Biochemist: An exposed leucine sits among polar neighbours on a helix of our target, a GCN5-related N-acetyltransferase from Cyanophyceae.

The target's sequence is MDLIQIQPVNYQQEKIVINTIRTLVFQQEQGVAPELEFDGQDETATHLLAYLNDKPVGTLRIRQLQPEIVKIERLAVLKPARGQGIGKKLMISALTLVQKNPQIKQVTLNAQDYIKKLYETLGFEQIGDRFDEAGIPHVKMIKQLPHS

The starting 66-residue minibinder is MSLEEIAERLYELAERVYRKAMKIAKRVKDEKLKKIIQEIATTFREKMLQLILDIKRKENKEEEKQ

Predicted structure:
């Protein structure tokens, strides 16, 4: 039985692991330019790691845009670990963590078209038209959080 | 040397070798040779980065604290 564990982590302590997963997924697999992928925002963001049988295999970051708005970014799962719902579990964990702060009213993200359905099942809705980000078509999506 | 320091040094090595190989590939006029250099550099980087993740398993972090 595979064990999936997801937890918030300190970026300074885990940056090599986080950077490694993101380099494999975004730079090697998707061809994202390094300067677009590493943008100087990691030090102040909240980061999650996903482990599959104790091996780090996935990550995302949560960044504060405004006092009531956060953005979820850099969702990445290593190719051999896909197909087990790790990406969805990462997103659910991020939403649970964000909802602990009653000041946060909205979560936003930029979704590639092919993953849009996953975000819709989590309560995100598309706003606006497609746009190009890092050479790949994206749509902006938002989720409004309940009053707290 | 801590597991964190080992992982950091391996990451820096993997990225440095990759950057240098890709810089060499940019100078190569033969498109087939350029692609081979890029594939070797990419494969080396991938294997090194996967090694880092194996080193940084949760079990290894717990053992380091002992």
């Amino acid at each position: 039985m595979d064990l999936i564990q997801i937890q918030p982590v300190n970026y300074q302590q885990e940056k090599i692991v986080i950077n490694t997963i993101r380099t494999l997924v975004f730079q090697q697999e998707q061809g994202v330019a390094p300067e677009l992928e590493f943008d100087g925002q990691d030090e102040t963001a909240t980061h999650l790691l996903a482990y599959l049988n104790d091996k780090p295999v996935g990550t995302l970051r949560i960044r504060q845009l405004q006092p009531e708005i956060v953005k979820i970014e850099r969702l990445a799962v290593l190719k051999p670990a896909r197909g087990q719902g790790i990406g969805k579990k990462l997103m659910i964990s991020a939403l649970t963590l964000v909802q602990k702060n009653p000041q946060i009213k909205q979560v936003t993200l930029n979704a590639q078209d092919y993953i849009k359905k996953l975000y819709e099942t989590l309560g995100f809705e598309q706003i606006g038209d497609r746009f190009d980000e890092a050479g790949i078509p994206h749509v902006k999506m938002i989720k409004q959080l309940p009053h707290s | 040397m801590s597991l964190e320091e080992i992982a950091e040094r391996l990451y820096e090595l993997a990225e440095r070798v990759y950057r240098k190989a890709m810089k060499i590939a940019k100078r190569v006029k033969d498109e087939k040779l350029k692609k081979i250099i890029q594939e070797i550099a990419t494969t080396f980087r991938e294997k090194m980065l996967q090694l880092i993740l194996d080193i940084k398993r949760k079990e290894n972090k717990e053992e380091e604290k002992q």

How do they meet?

Structural biologist: The binder's second helix lays Leu49 against that leucine, the target's Leu24, and sets Leu53 among the target's Val17, Thr20, Ile21, Pro56 and Leu78. Its first helix touches the target's Ile16. All structures here are computed, and every effect on binding reflects a calculated interface score rather than an experiment.

Biochemist: What does a candidate with E4D, K58A and E59K do?

Structural biologist: It is predicted to leave binding about unchanged. Position 58 loses the target's Tyr51 and Asp54, while position 59 no longer puts negative charge near that aspartate. Asp4 makes no steady contact. Losses and gains may cancel, and the start remains the parent sequence.

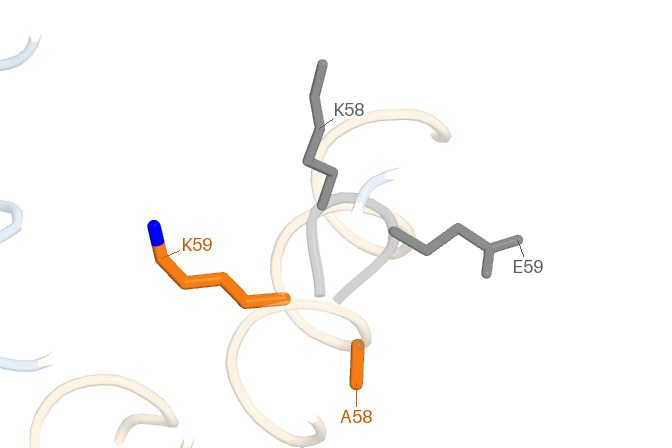
K58A and E59K, with old side chains gray, new ones orange, and no target residue, otherwise blue, near enough to draw. In every panel, a dashed line is a polar contact in that particular model; the text follows the consensus of the predictions, so the two can differ.

Biochemist: And K56G, K58R and K61A?

Structural biologist: They are predicted to impair binding greatly. Packing on the target's Val17, Tyr51 and Asp54 disappears, as does a salt bridge to its Glu14. Glycine may also loosen the helix, but no single replacement can be blamed.

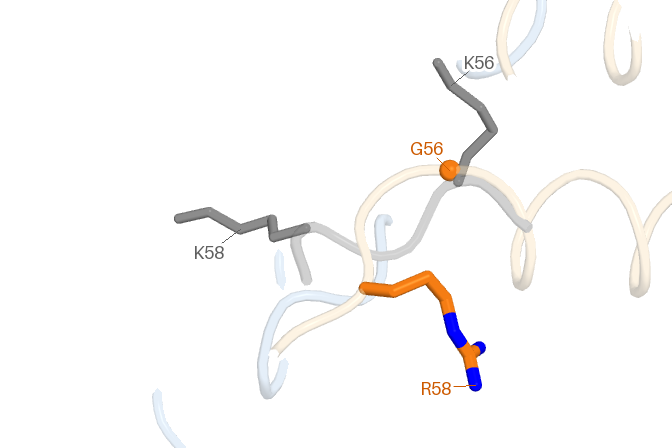
K58R and K56G, with no target residue within drawing range.

Biochemist: What about L53M, K58Y and E59Y?

Structural biologist: This is a far poorer predicted binder, with no reliable placement on the target. Methionine may fit the hydrophobic hollow less well than Leu53, though the tyrosines could also be responsible.

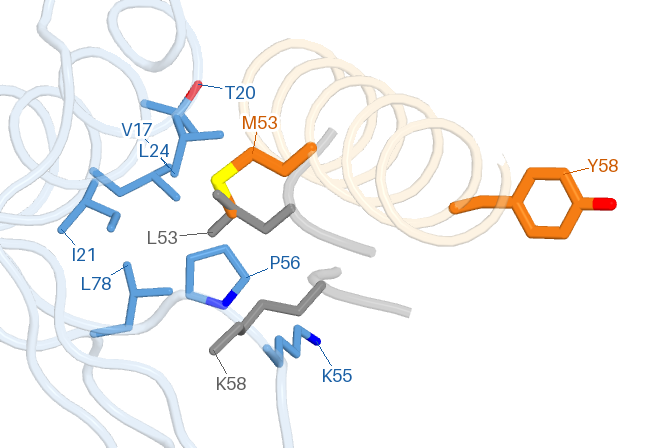
L53M and K58Y, with target residues including Ile21, Pro56 and Leu78.

Biochemist: How does R45L fare alone?

Structural biologist: It is far inferior by the score. Arg45 hydrogen-bonds to the target's Gln27 and Gln28, whereas leucine merely rests against Gln28. The backbone bond from the binder's Thr42 to Gln28 goes too. These amides apparently need a polar partner.

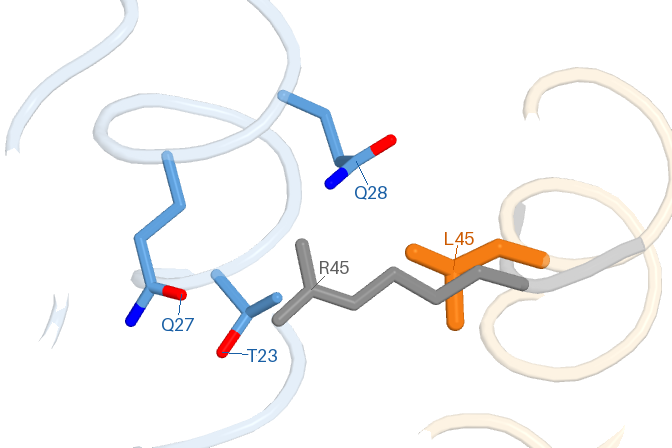
R45L beside the target's Thr23, Gln27 and Gln28.

Biochemist: Suppose we combine E8N, L49I and K56F.

Structural biologist: That is predicted to diminish binding sharply, and the docking becomes uncertain. Leu49 normally covers the target's Thr20, Thr23 and Leu24. Isoleucine branches closer to the backbone and might fit badly, but its effect is not isolated.

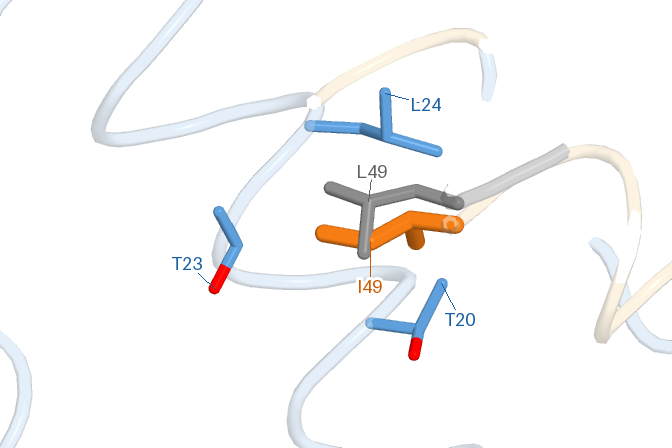
L49I laid onto the earlier pose, near the target's Thr20, Thr23 and Leu24.

Biochemist: And E8Q?

Structural biologist: Predicted binding hardly moves. Glutamine lies against the target's Ile16 as glutamate does, so the charge seems dispensable. The parent sequence keeps Glu8.

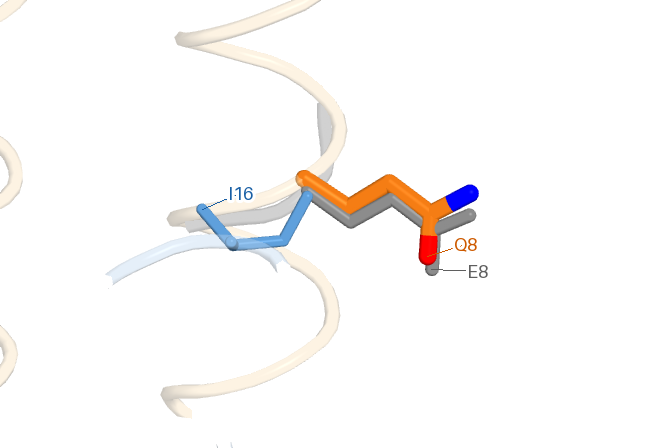
E8Q next to the target's Ile16.

Biochemist: What happens with E8G, R45A and L53F?

Structural biologist: The candidate is a much poorer predicted binder and has no dependable pose. The side chains that meet the target's Ile16, Gln27 and Gln28 are stripped away, and phenylalanine may crowd the hollow. Any of these could contribute.

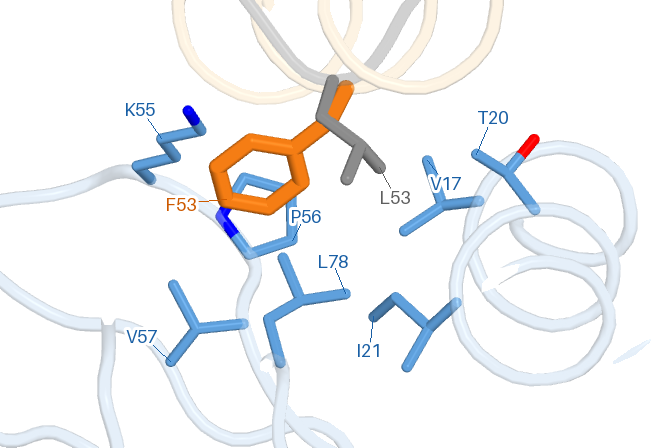
L53F laid onto the earlier pose, among target residues including Val17, Ile21 and Leu78.

Biochemist: What does R45E do?

Structural biologist: It is predicted to impair binding severely. Glutamate hydrogen-bonds to the target's Gln28 but misses Gln27, and the binder's Thr42 again loses its backbone bond. Polarity alone seems insufficient; arginine's reach and multiple hydrogen-bond donors probably matter.

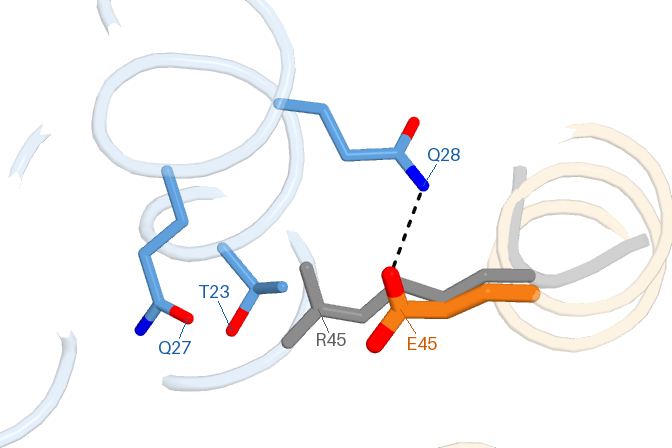
R45E facing the target's Thr23, Gln27 and Gln28.

Biochemist: How about E8G, L49E and L53P?

Structural biologist: By the score they are far inferior, and no trustworthy complex emerges. Plausibly, glutamate brings charge onto a nonpolar patch while proline disrupts the helix, although contacts cannot confirm this.

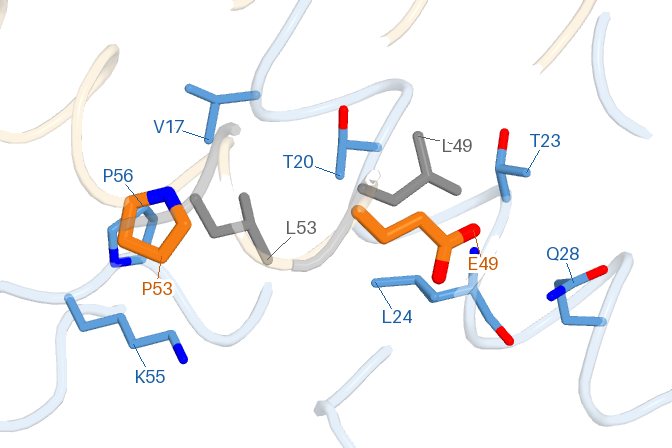
L53P and L49E laid onto the earlier pose, near target residues including Thr20, Leu24 and Pro56.

Biochemist: Does E46R matter?

Structural biologist: It is predicted to make little difference to binding. Both residues lean on the target's Leu24, presumably through their carbon stems, which would explain why reversing the charge is tolerated. Glu46 stays.

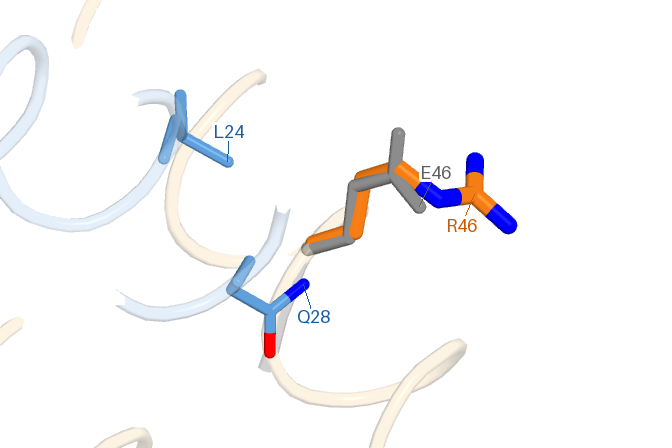
E46R with the target's Leu24 and Gln28.

Biochemist: And E8R, Y18V and R57K?

Structural biologist: Together they are predicted to diminish binding. Arg8 still meets the target's Ile16, but Val18 loses a faint touch on its Gln28. Lys57 retains the target's Asp54 while losing Lys55 and a hydrogen bond to the Asn53 backbone. The binder's Arg45 also releases the target's Gln27. Those lost bonds may explain the decline.

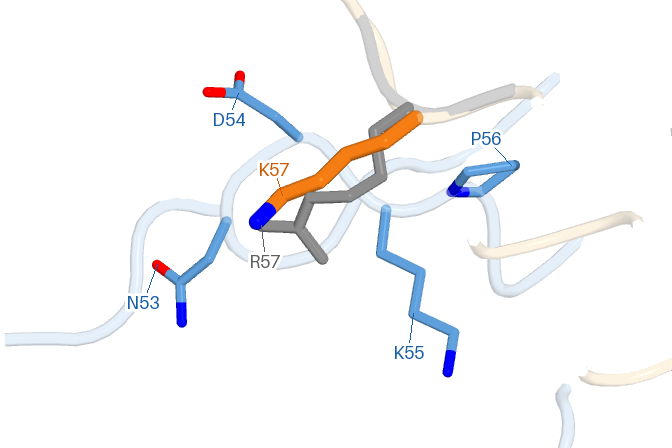
R57K near the target's Asn53, Asp54, Lys55 and Pro56.

Biochemist: What about E8F?

Structural biologist: It is a far poorer predicted binder. Phenylalanine still contacts the target's Ile16, and the binder's Lys58 even gains the target's Gln5, so the contacts do not explain the drop.

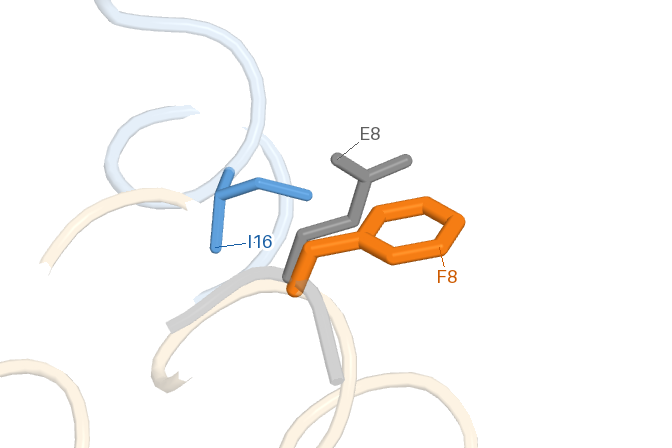
E8F against the target's Ile16.

Biochemist: How do L49M, L53Q and D54N fare?

Structural biologist: They are predicted to impair binding heavily, leaving the pose unresolved. Both central leucines change, one becoming polar, and neutralizing the binder's Asp54 rules out its salt bridge with the target's Lys55. Their shares cannot be separated.

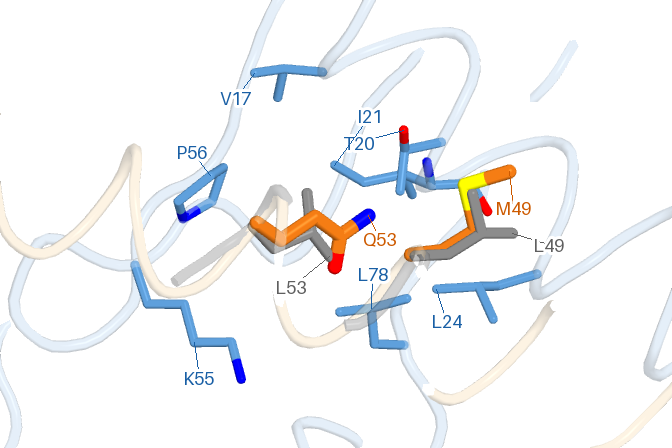
L53Q and L49M laid onto the earlier pose, near target residues including Ile21, Leu24 and Leu78.

Biochemist: What does E64K do?

Structural biologist: It is predicted to improve binding. Glu64 has no steady partner, whereas lysine forms a salt bridge with the target's Asp54 and a hydrogen bond to its Gln5. Positive charge seems to suit this acidic loop. Contacts shift elsewhere too: the binder's Lys56 pairs with the target's Glu14, while Lys58 leaves the target's Tyr51. This becomes the parent sequence.

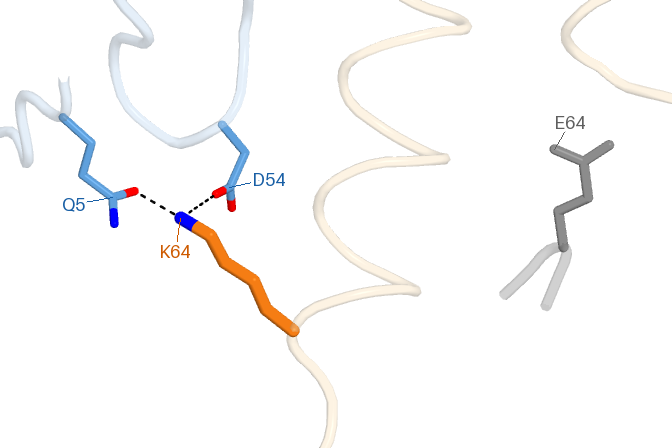
E64K with the target's Gln5 and Asp54.

Biochemist: And adding A7M, T42S and I52V?

Structural biologist: That candidate is superior by the score. Val52 settles on the target's Thr20, which isoleucine only grazes, and the binder's Tyr11 gains the target's Thr20 and Thr23, though Arg45 loses some packing. Ser42 preserves the backbone bond to the target's Gln28, and Met7, like alanine, only brushes its Ile16. The helices may seat more closely; all three replacements are carried forward, with none singled out.

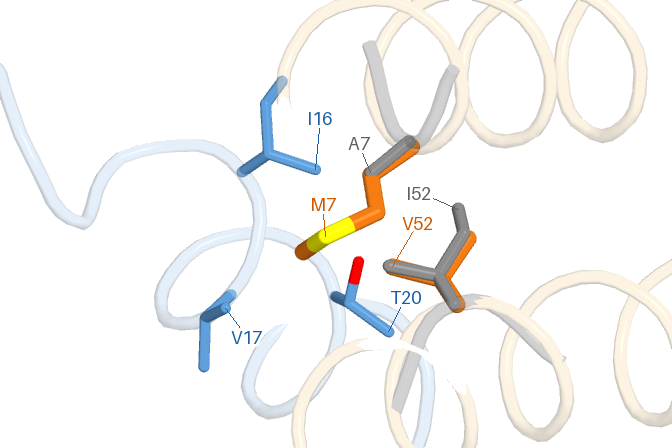
I52V and A7M near the target's Ile16, Val17 and Thr20.

Biochemist: What about E15N, N60V and K61R on top?

Structural biologist: They are predicted to boost binding. Where Lys61 simply lies against the target's Asp54, arginine adds a salt bridge and a hydrogen bond to the target's Asn53 backbone. Val60 keeps touching that aspartate but gives up a hydrogen bond, and Asn15 stays peripheral. Arg61 is a plausible contributor, though not isolated. All three are kept.

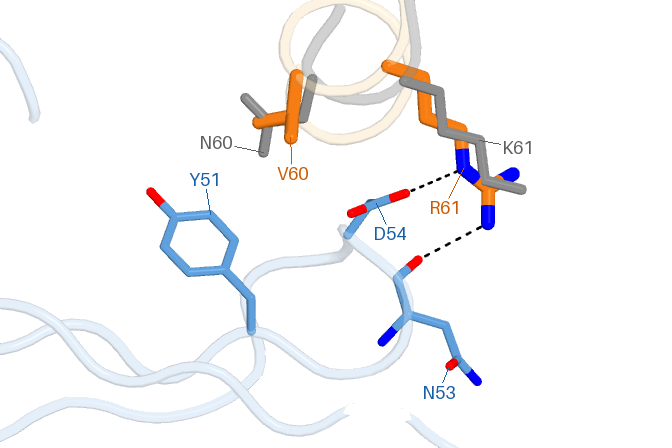
K61R and N60V by the target's Tyr51, Asn53 and Asp54.

Biochemist: Which design is best overall?

Structural biologist: That one, with A7M, E15N, T42S, I52V, N60V, K61R and E64K. It is a far better predicted binder than the start, with a confidently modelled interface.

Its sequence is MSLEEIMERLYELANRVYRKAMKIAKRVKDEKLKKIIQEIASTFREKMLQLVLDIKRKEVREEKKQ

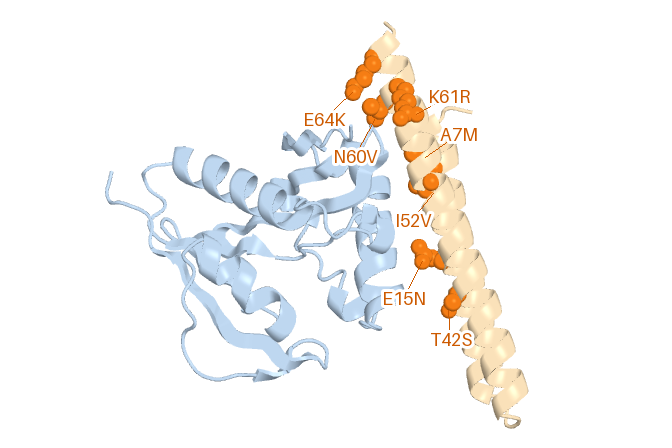
The final complex, with the target pale blue, the binder pale orange and changed side chains as orange spheres.

Biochemist: So what does this target want?

Structural biologist: The predictions favor leucines at binder positions 49 and 53, covering the target's helix and adjoining hollow, though these are only ever replaced alongside other residues. Tyr11 and Val52 add packing around the target's Thr20. Position 45 favors arginine, reaching the target's Gln27 and Gln28. Charges are best complemented: Arg61 and Lys64 for the target's Asp54, Lys56 for its Glu14, and the binder's Asp54 for its Lys55. Position 46 accepts glutamate or arginine, and position 8 glutamate or glutamine. The predictions argue against leucine or glutamate at 45, phenylalanine at 8 and, less conclusively, glycine or proline in the contact helix.